# Mutating a nanobody against an HTH gntR-type domain-containing protein

Target, an HTH gntR-type domain-containing protein: MKILISNTSNLAIYEQIIRQIKDAVIAKEIQEGEPLPSIRSLAKDLQISVITTKRAYEELEKEGLIYSVAGKGFYVAKQNTNMLKEKKIQILEEELGKLALEWKRAGLTKEDMTDYIEVLFEEL

Starting nanobody (numbered sequentially, not by an antibody scheme): EVQLVESGGGLVQAGGSLRLSCAASGFNSKLYVDYWYRQAPGKEREWVAAIRSRDRTFYADSVKGRFTISRDNSKNTVYLQMNSLKPEDTAVYYCNVNLQYVDGPSENYWGQGTQVTVSS

This is the structural model for those sequences.
């Protein structure tokens, strides 16, 4: 798993970490029981604060995606298939929202998008 | 200010039912998802159920068929109907709202939690 921080992103650094770990878990790039980097190791590798990295891990733990083991660090939590499916829909809807904004900025309408989607799904 | 207030928790015998409520205020977006999570003592917080746009619902396998999430948009309230309760369902239940923005990060808001205790 590689994490890349963008200073030009509209996401705070801790949000970029959360998103990329969540994506990796959803894609099964990392699986149940696999260790994550320690907070200190990841902060060092990304050249960011320990506080920022800790915040990202705490948010992921709150959502049940990772867990801590005293003396050992953080691990990918037991996966619930329905949770992963729902979280994947969440990511897809976020990406669709970004696309819809660019669509509107290009002067295109909702009807234009709907018409294209009908054609697109006939090719899928 | 976004506020979430859970209610409806309590003590119930195995096989019984409870209905949890989560009253939400302080936002006026249509881009949001309502969740129920739970956390038993010494355990990780666990995703239980979600209700998304157009009332699409999702459930953890451990509760599917027993729990029903629903939403009353006129009251800005989300419910969790819990039937056939088991001692394993004993936990603090949290509602969570994820507010989605088209051009910015989503925001998570959590309630304070409501205790559900299921005795055998």

All structures and binding effects were computed rather than measured, and may be mistaken.

## Step 1

The Arg52Tyr/Phe58Pro variant was predicted to bind more weakly than the starting nanobody, which remained the working design. Arg52 had formed salt bridges with target Glu86 and Glu93. In a changed pose, neutral Tyr52 merely lay against target Glu86 and Gln90, while Pro58 lost phenylalanine's packing on target Glu86 and Ile89. Either loss could have mattered.

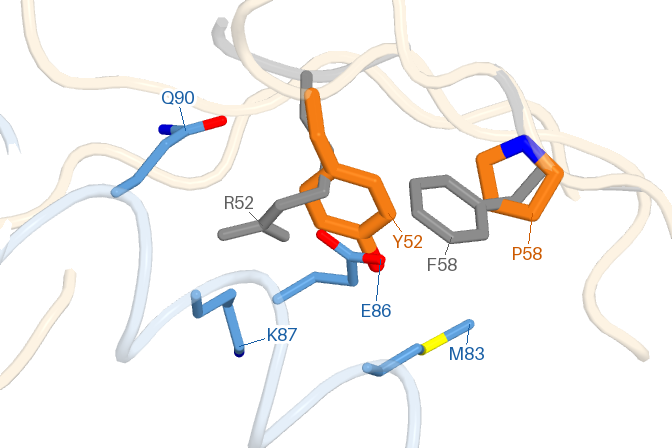
Arg52Tyr and Phe58Pro (old side chains gray, new orange) near target Met83, Glu86, Lys87 and Gln90 (blue), with the old binder laid onto the new pose. In every panel, a dashed line is a polar contact in that particular model; only those that persist from model to model count as bonds in the text.

## Step 2

With Phe58Pro and Val102Tyr, the modelled complex formed far less readily. Val102 in CDR3 had rested on target Gly97, but the variant could not be placed reliably. Proline, which restricts the backbone and has no aromatic ring, may have disrupted CDR2.

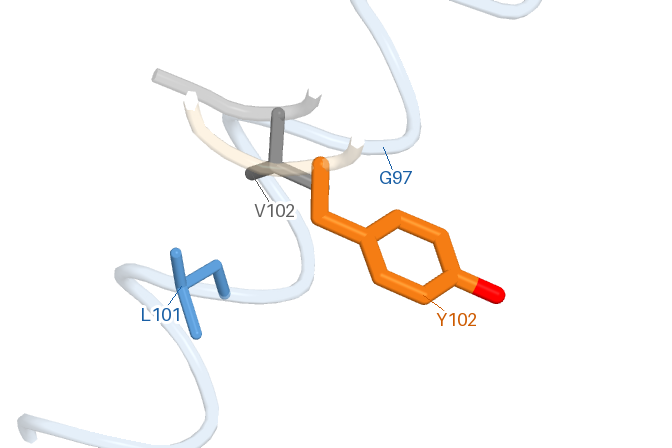
Val102Tyr near target Gly97 and Leu101.

## Step 3

Per the model, Arg52Lys with Pro105Leu greatly impaired recognition of the target. No dependable pose emerged. Lysine kept the charge but perhaps could not span target Glu86 and Glu93 like arginine's broad guanidinium group. Leucine replaced a proline that had sat against target Leu11 and Glu15.

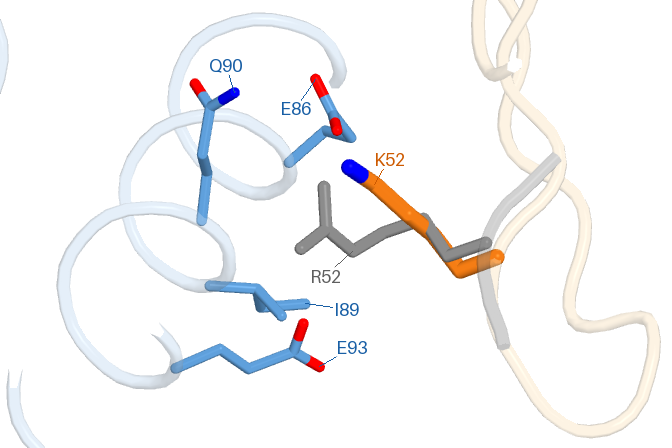
Arg52Lys, overlaid on the earlier pose, near target Glu86, Ile89, Gln90 and Glu93.

## Step 4

Tyr35Trp and Tyr59Arg were examined together, and predicted binding was greatly diminished. Tyr35 in CDR1 had hydrogen-bonded to target Glu86, and the backbone of Tyr59 to target Asn82. Tryptophan added bulk and removed the hydroxyl, a possible cause that the uncertain pose could not confirm.

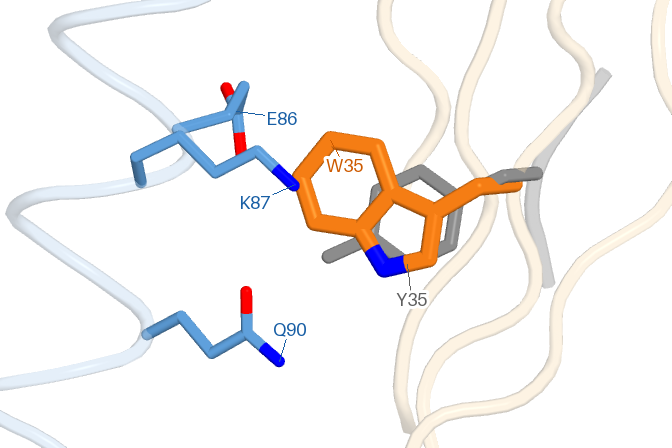
Tyr35Trp near target Glu86, Lys87 and Gln90.

## Step 5

The computed affinity of the Val33Gln/Tyr35Asp/Arg56Gly variant came out far behind the working design's. Gln33 reached target Gln90, and Gly56 made no lasting contact. Asp35 paired with target Lys87 but put negative charge beside target Glu86, from which binder Trp47 and Arg52 disengaged. Repulsion plausibly outweighed the new salt bridge.

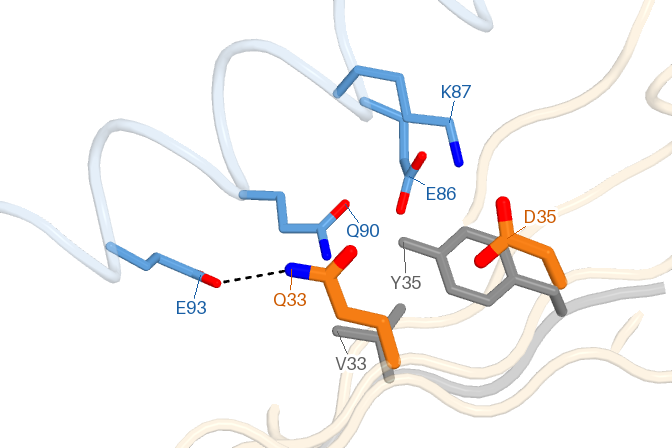
Tyr35Asp and Val33Gln near target Glu86, Lys87, Gln90 and Glu93.

## Step 6

The Phe58Tyr/Asn108Glu variant was assessed, and its predicted binding was much weaker. Asn108 had hydrogen-bonded to target Glu63, so glutamate there might have been repelled. Without a trustworthy pose, the part played by Tyr58's added hydroxyl stayed unknown.

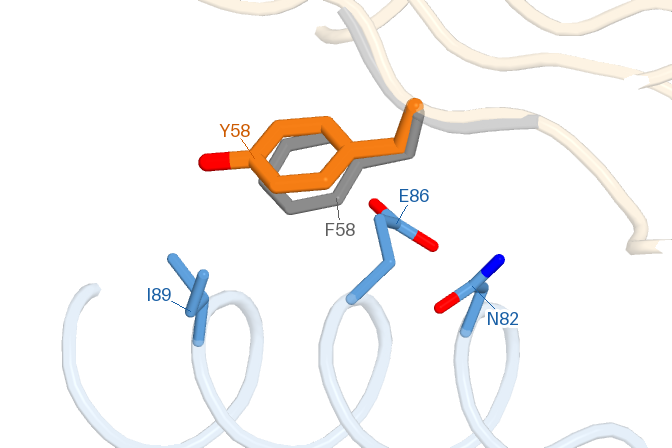
Phe58Tyr, overlaid on the earlier pose, near target Asn82, Glu86 and Ile89.

## Step 7

After Arg52Glu and Pro105Thr, the complex was predicted to form far less readily. Its geometry was unresolved, but reversing the charge at binder position 52 likely turned attraction to target Glu86 and Glu93 into repulsion.

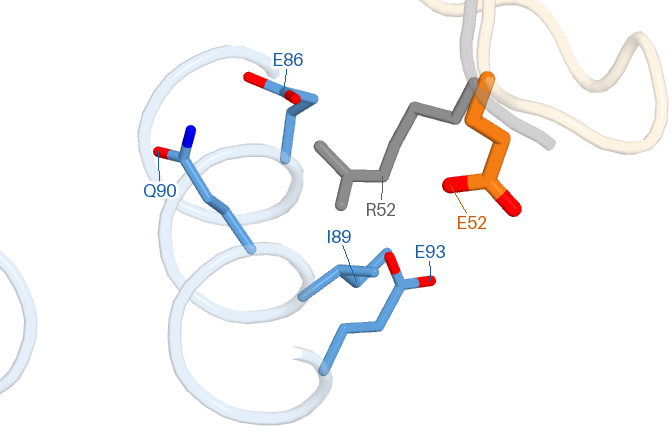
Arg52Glu, overlaid on the earlier pose, near target Glu86, Ile89, Gln90 and Glu93.

## Step 8

According to the model, Asp55Gly with Asn98Asp severely impaired recognition. Asp55 had made no persistent contact, whereas Asn98 had hydrogen-bonded to target Gln90. No clear pose remained, though exchanging an amide for an acid near this glutamate-rich helix seemed a plausible cause.

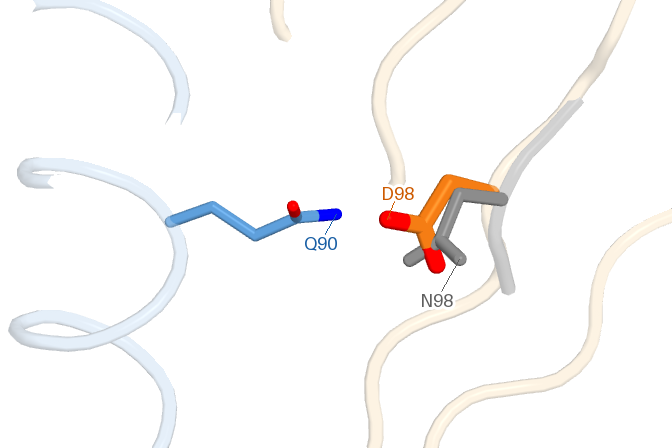
Asn98Asp, overlaid on the earlier pose, near target Gln90.

## Step 9

Phe58Tyr and Gly104Asn came next, and expected binding fell sharply. Gly104 had only grazed target Asn10, and the variant's placement was uncertain, so contacts explained little. A hydroxyl near target Ile89 or reduced CDR3 flexibility could have been responsible.

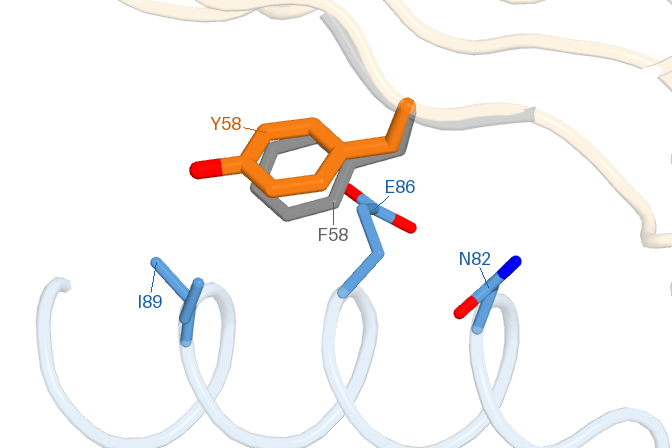
Phe58Tyr, overlaid on the earlier pose, near target Asn82, Glu86 and Ile89.

## Step 10

Set against the working design, the Asp55Gly/Gln100Asp variant trailed far behind in predicted affinity. Gln100 had brushed target Gln90 and Glu93. The variant found no convincing pose, perhaps because another acid faced the acidic helix, although Asp55Gly was not tested alone.

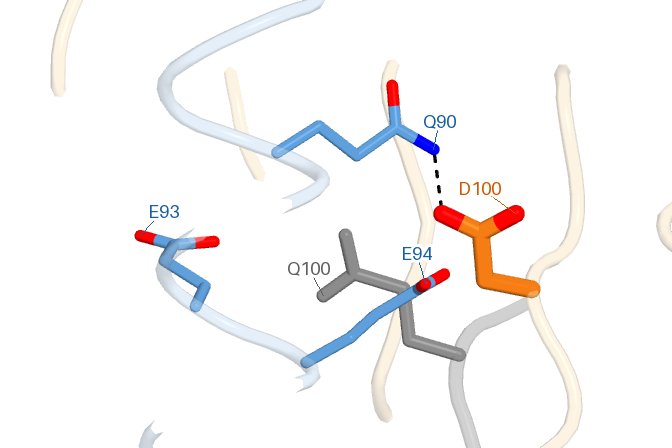
Gln100Asp near target Gln90, Glu93 and Glu94.

## Step 11

For the Tyr35Glu/Arg52His variant, modelled binding was much weaker. Both original side chains had held target Glu86. New contacts could not be assigned, but an acid and a shorter, mostly neutral histidine seemed poor partners for that carboxylate.

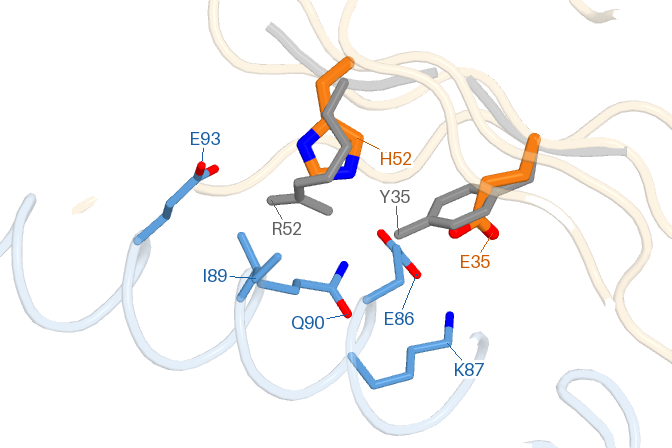
Arg52His and Tyr35Glu, overlaid on the earlier pose, near target Glu86, Lys87 and Glu93.

## Step 12

With Tyr35Ile and Arg56Tyr, the computed complex formed less readily. Ile35 only skimmed target Glu86 and Gln90, and Tyr56 lost arginine's faint contact with target Ile89. Binder Tyr37, Glu44 and Trp47 also lost packing, suggesting that the framework had loosened.

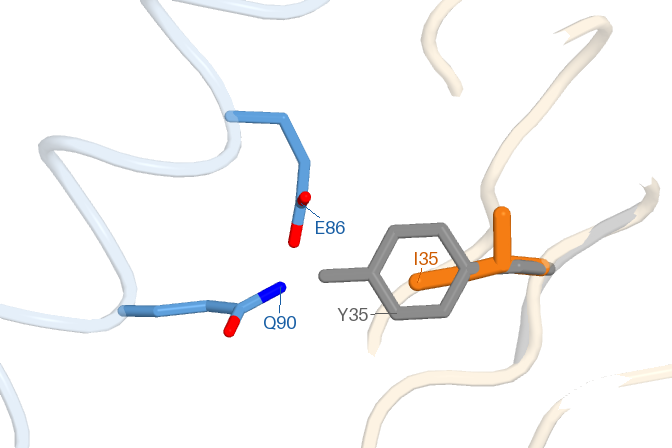
Tyr35Ile near target Glu86 and Gln90, with the old binder laid onto the new pose.

## Step 13

Per the model, Asn98Asp with Pro105Leu greatly impaired recognition, leaving the working design unchanged. The original residues had engaged target Gln90, Leu11 and Glu15. The variant had no reliable pose, so contacts could not show which mutation cost more.

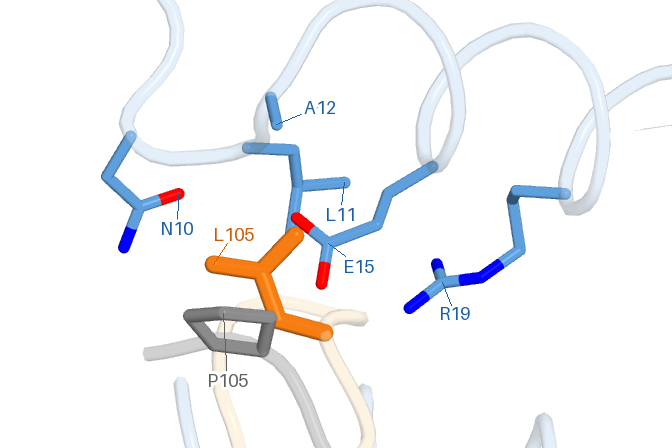
Pro105Leu, overlaid on the earlier pose, near target Asn10, Leu11 and Glu15.

## Step 14

Val102Met and Ser106Tyr were examined together and enhanced predicted binding, so both entered the working design. Met102 stayed against target Gly97. Ser106 had scarcely reached target Glu94, whereas Tyr106 packed against target Glu15 and Ile18, hydrogen-bonding to target Glu63 and, through its backbone, to Glu15. These gains may have outweighed binder Pro105's lost packing on target Glu15.

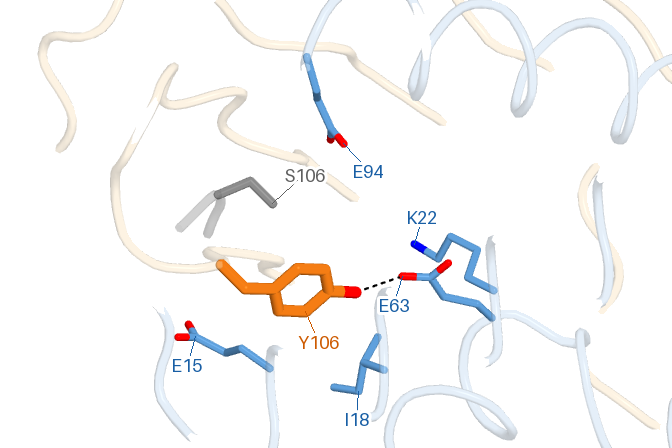
Ser106Tyr near target Glu15, Ile18, Glu63 and Glu94.

## Step 15

The predicted affinity of the Tyr35His/Arg56Ser variant came out behind the new working design's. His35 kept the hydrogen bond to target Glu86, but binder positions 35, 47 and 52 stopped packing against it. Ser56 lost a salt bridge that Arg56 had by then formed with target Glu93. Either the packing or the charge could have mattered.

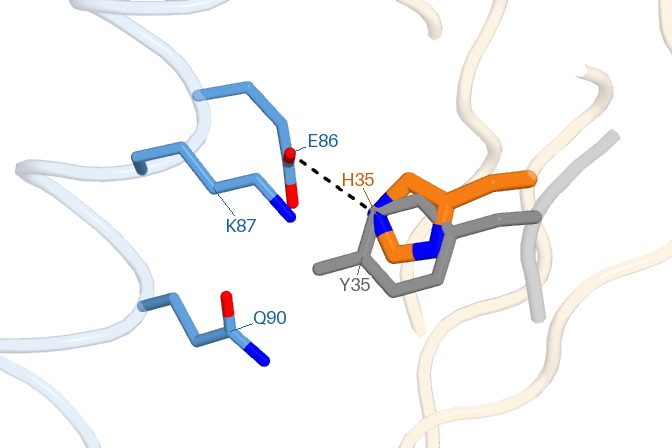
Tyr35His near target Glu86, Lys87 and Gln90.

## Step 16

The Val33Arg/Asp55Gly/Tyr106Ser variant was predicted to bind more strongly, and became the working design. Val33 had hardly met target Glu86, while Arg33 lay along target Gln90 and formed salt bridges with Glu93 and Glu94, plausibly driving the gain. Gly55 made no steady contact, and the restored Ser106 traded tyrosine's contacts for a hydrogen bond to target Glu94. Binder Glu44 and Trp47 gained interactions, though Arg52 lost packing.

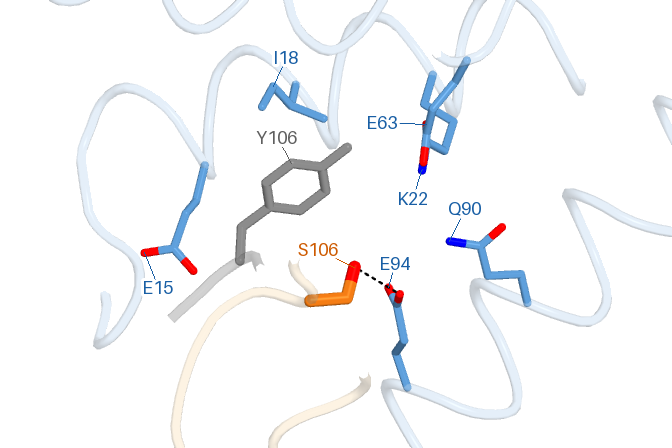
Tyr106Ser near target Glu15, Ile18, Glu63 and Glu94.

## Step 17

With Phe58Tyr, Gly104Arg and Ser106His, the modelled complex formed far less readily, and none was kept. Tyr58 retained its packing, Arg104 found no steady partner, and His106 still bonded to target Glu94, so local contacts did not explain the drop. Farther away, binder Glu44 released target Ala77 and Lys78, and binder Trp47 lost its hydrogen bond to target Glu86.

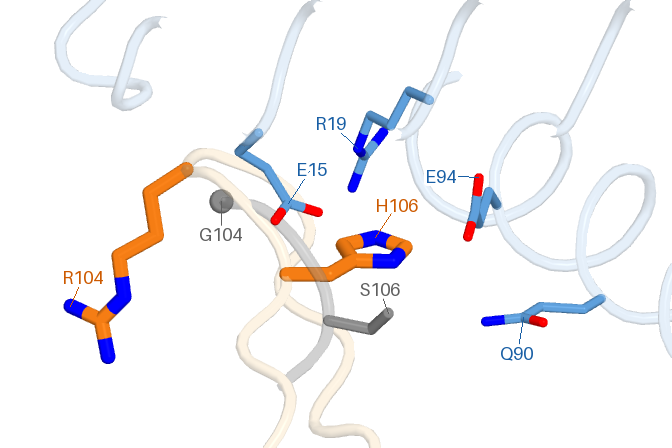
Ser106His and Gly104Arg near target Glu15, Arg19, Gln90 and Glu94.

## Step 18

In the model, Met102Tyr with Pro105Arg enhanced recognition, and both were kept. Pro105 had again been resting on target Glu15; Arg105 formed a salt bridge with it and packed against target Asn10 and Leu11. Tyr102 touched target Gly97 and Leu101 more lightly than methionine had, making arginine the likelier contributor.

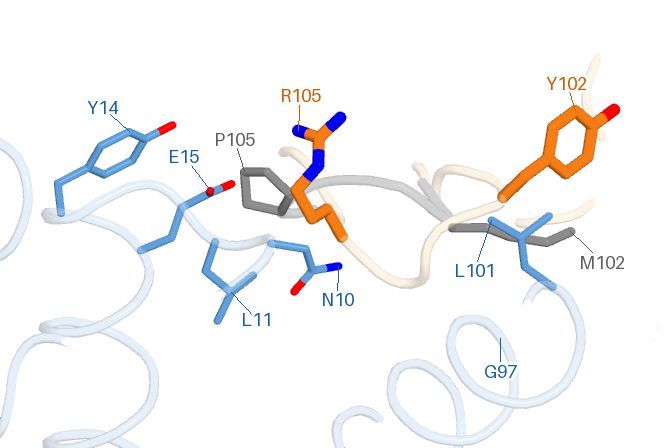
Pro105Arg and Met102Tyr near target Asn10, Leu11, Glu15, Gly97 and Leu101.

## The final design and what the target favored

The best design carried Val33Arg, Asp55Gly, Val102Tyr and Pro105Arg. Its interface was confidently modelled, and its predicted binding was far better than the starting nanobody's.

Final sequence: EVQLVESGGGLVQAGGSLRLSCAASGFNSKLYRDYWYRQAPGKEREWVAAIRSRGRTFYADSVKGRFTISRDNSKNTVYLQMNSLKPEDTAVYYCNVNLQYYDGRSENYWGQGTQVTVSS

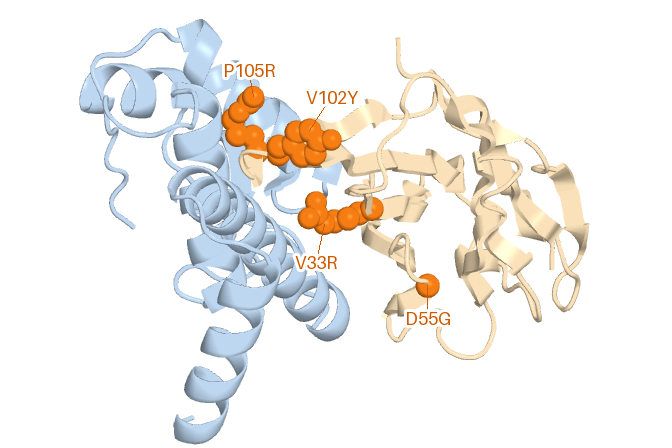
The final complex, with the target pale blue, the binder pale orange and side chains differing from the start as orange spheres.

The predictions favored positive charge placed directly opposite target glutamates: binder Arg33 at Glu93 and Glu94, Arg52 at Glu86 and Glu93, and Arg105 at Glu15. They also favored aromatic binder residues Tyr35, Trp47 and Phe58 around target Glu86, and neutral hydrogen-bonding side chains at binder positions 98, 100 and 108. Framework residues Tyr37, Glu44, Arg45 and Trp110 extended the interface over target Lys62, Glu63 and Tyr67.

The predictions disfavored every variant that replaced binder Tyr35, Arg52 or Phe58, even conservatively, or that put an acid at position 35, 52, 98, 100 or 108. Because mutations always came in groups, these preferences for individual positions remained inferences.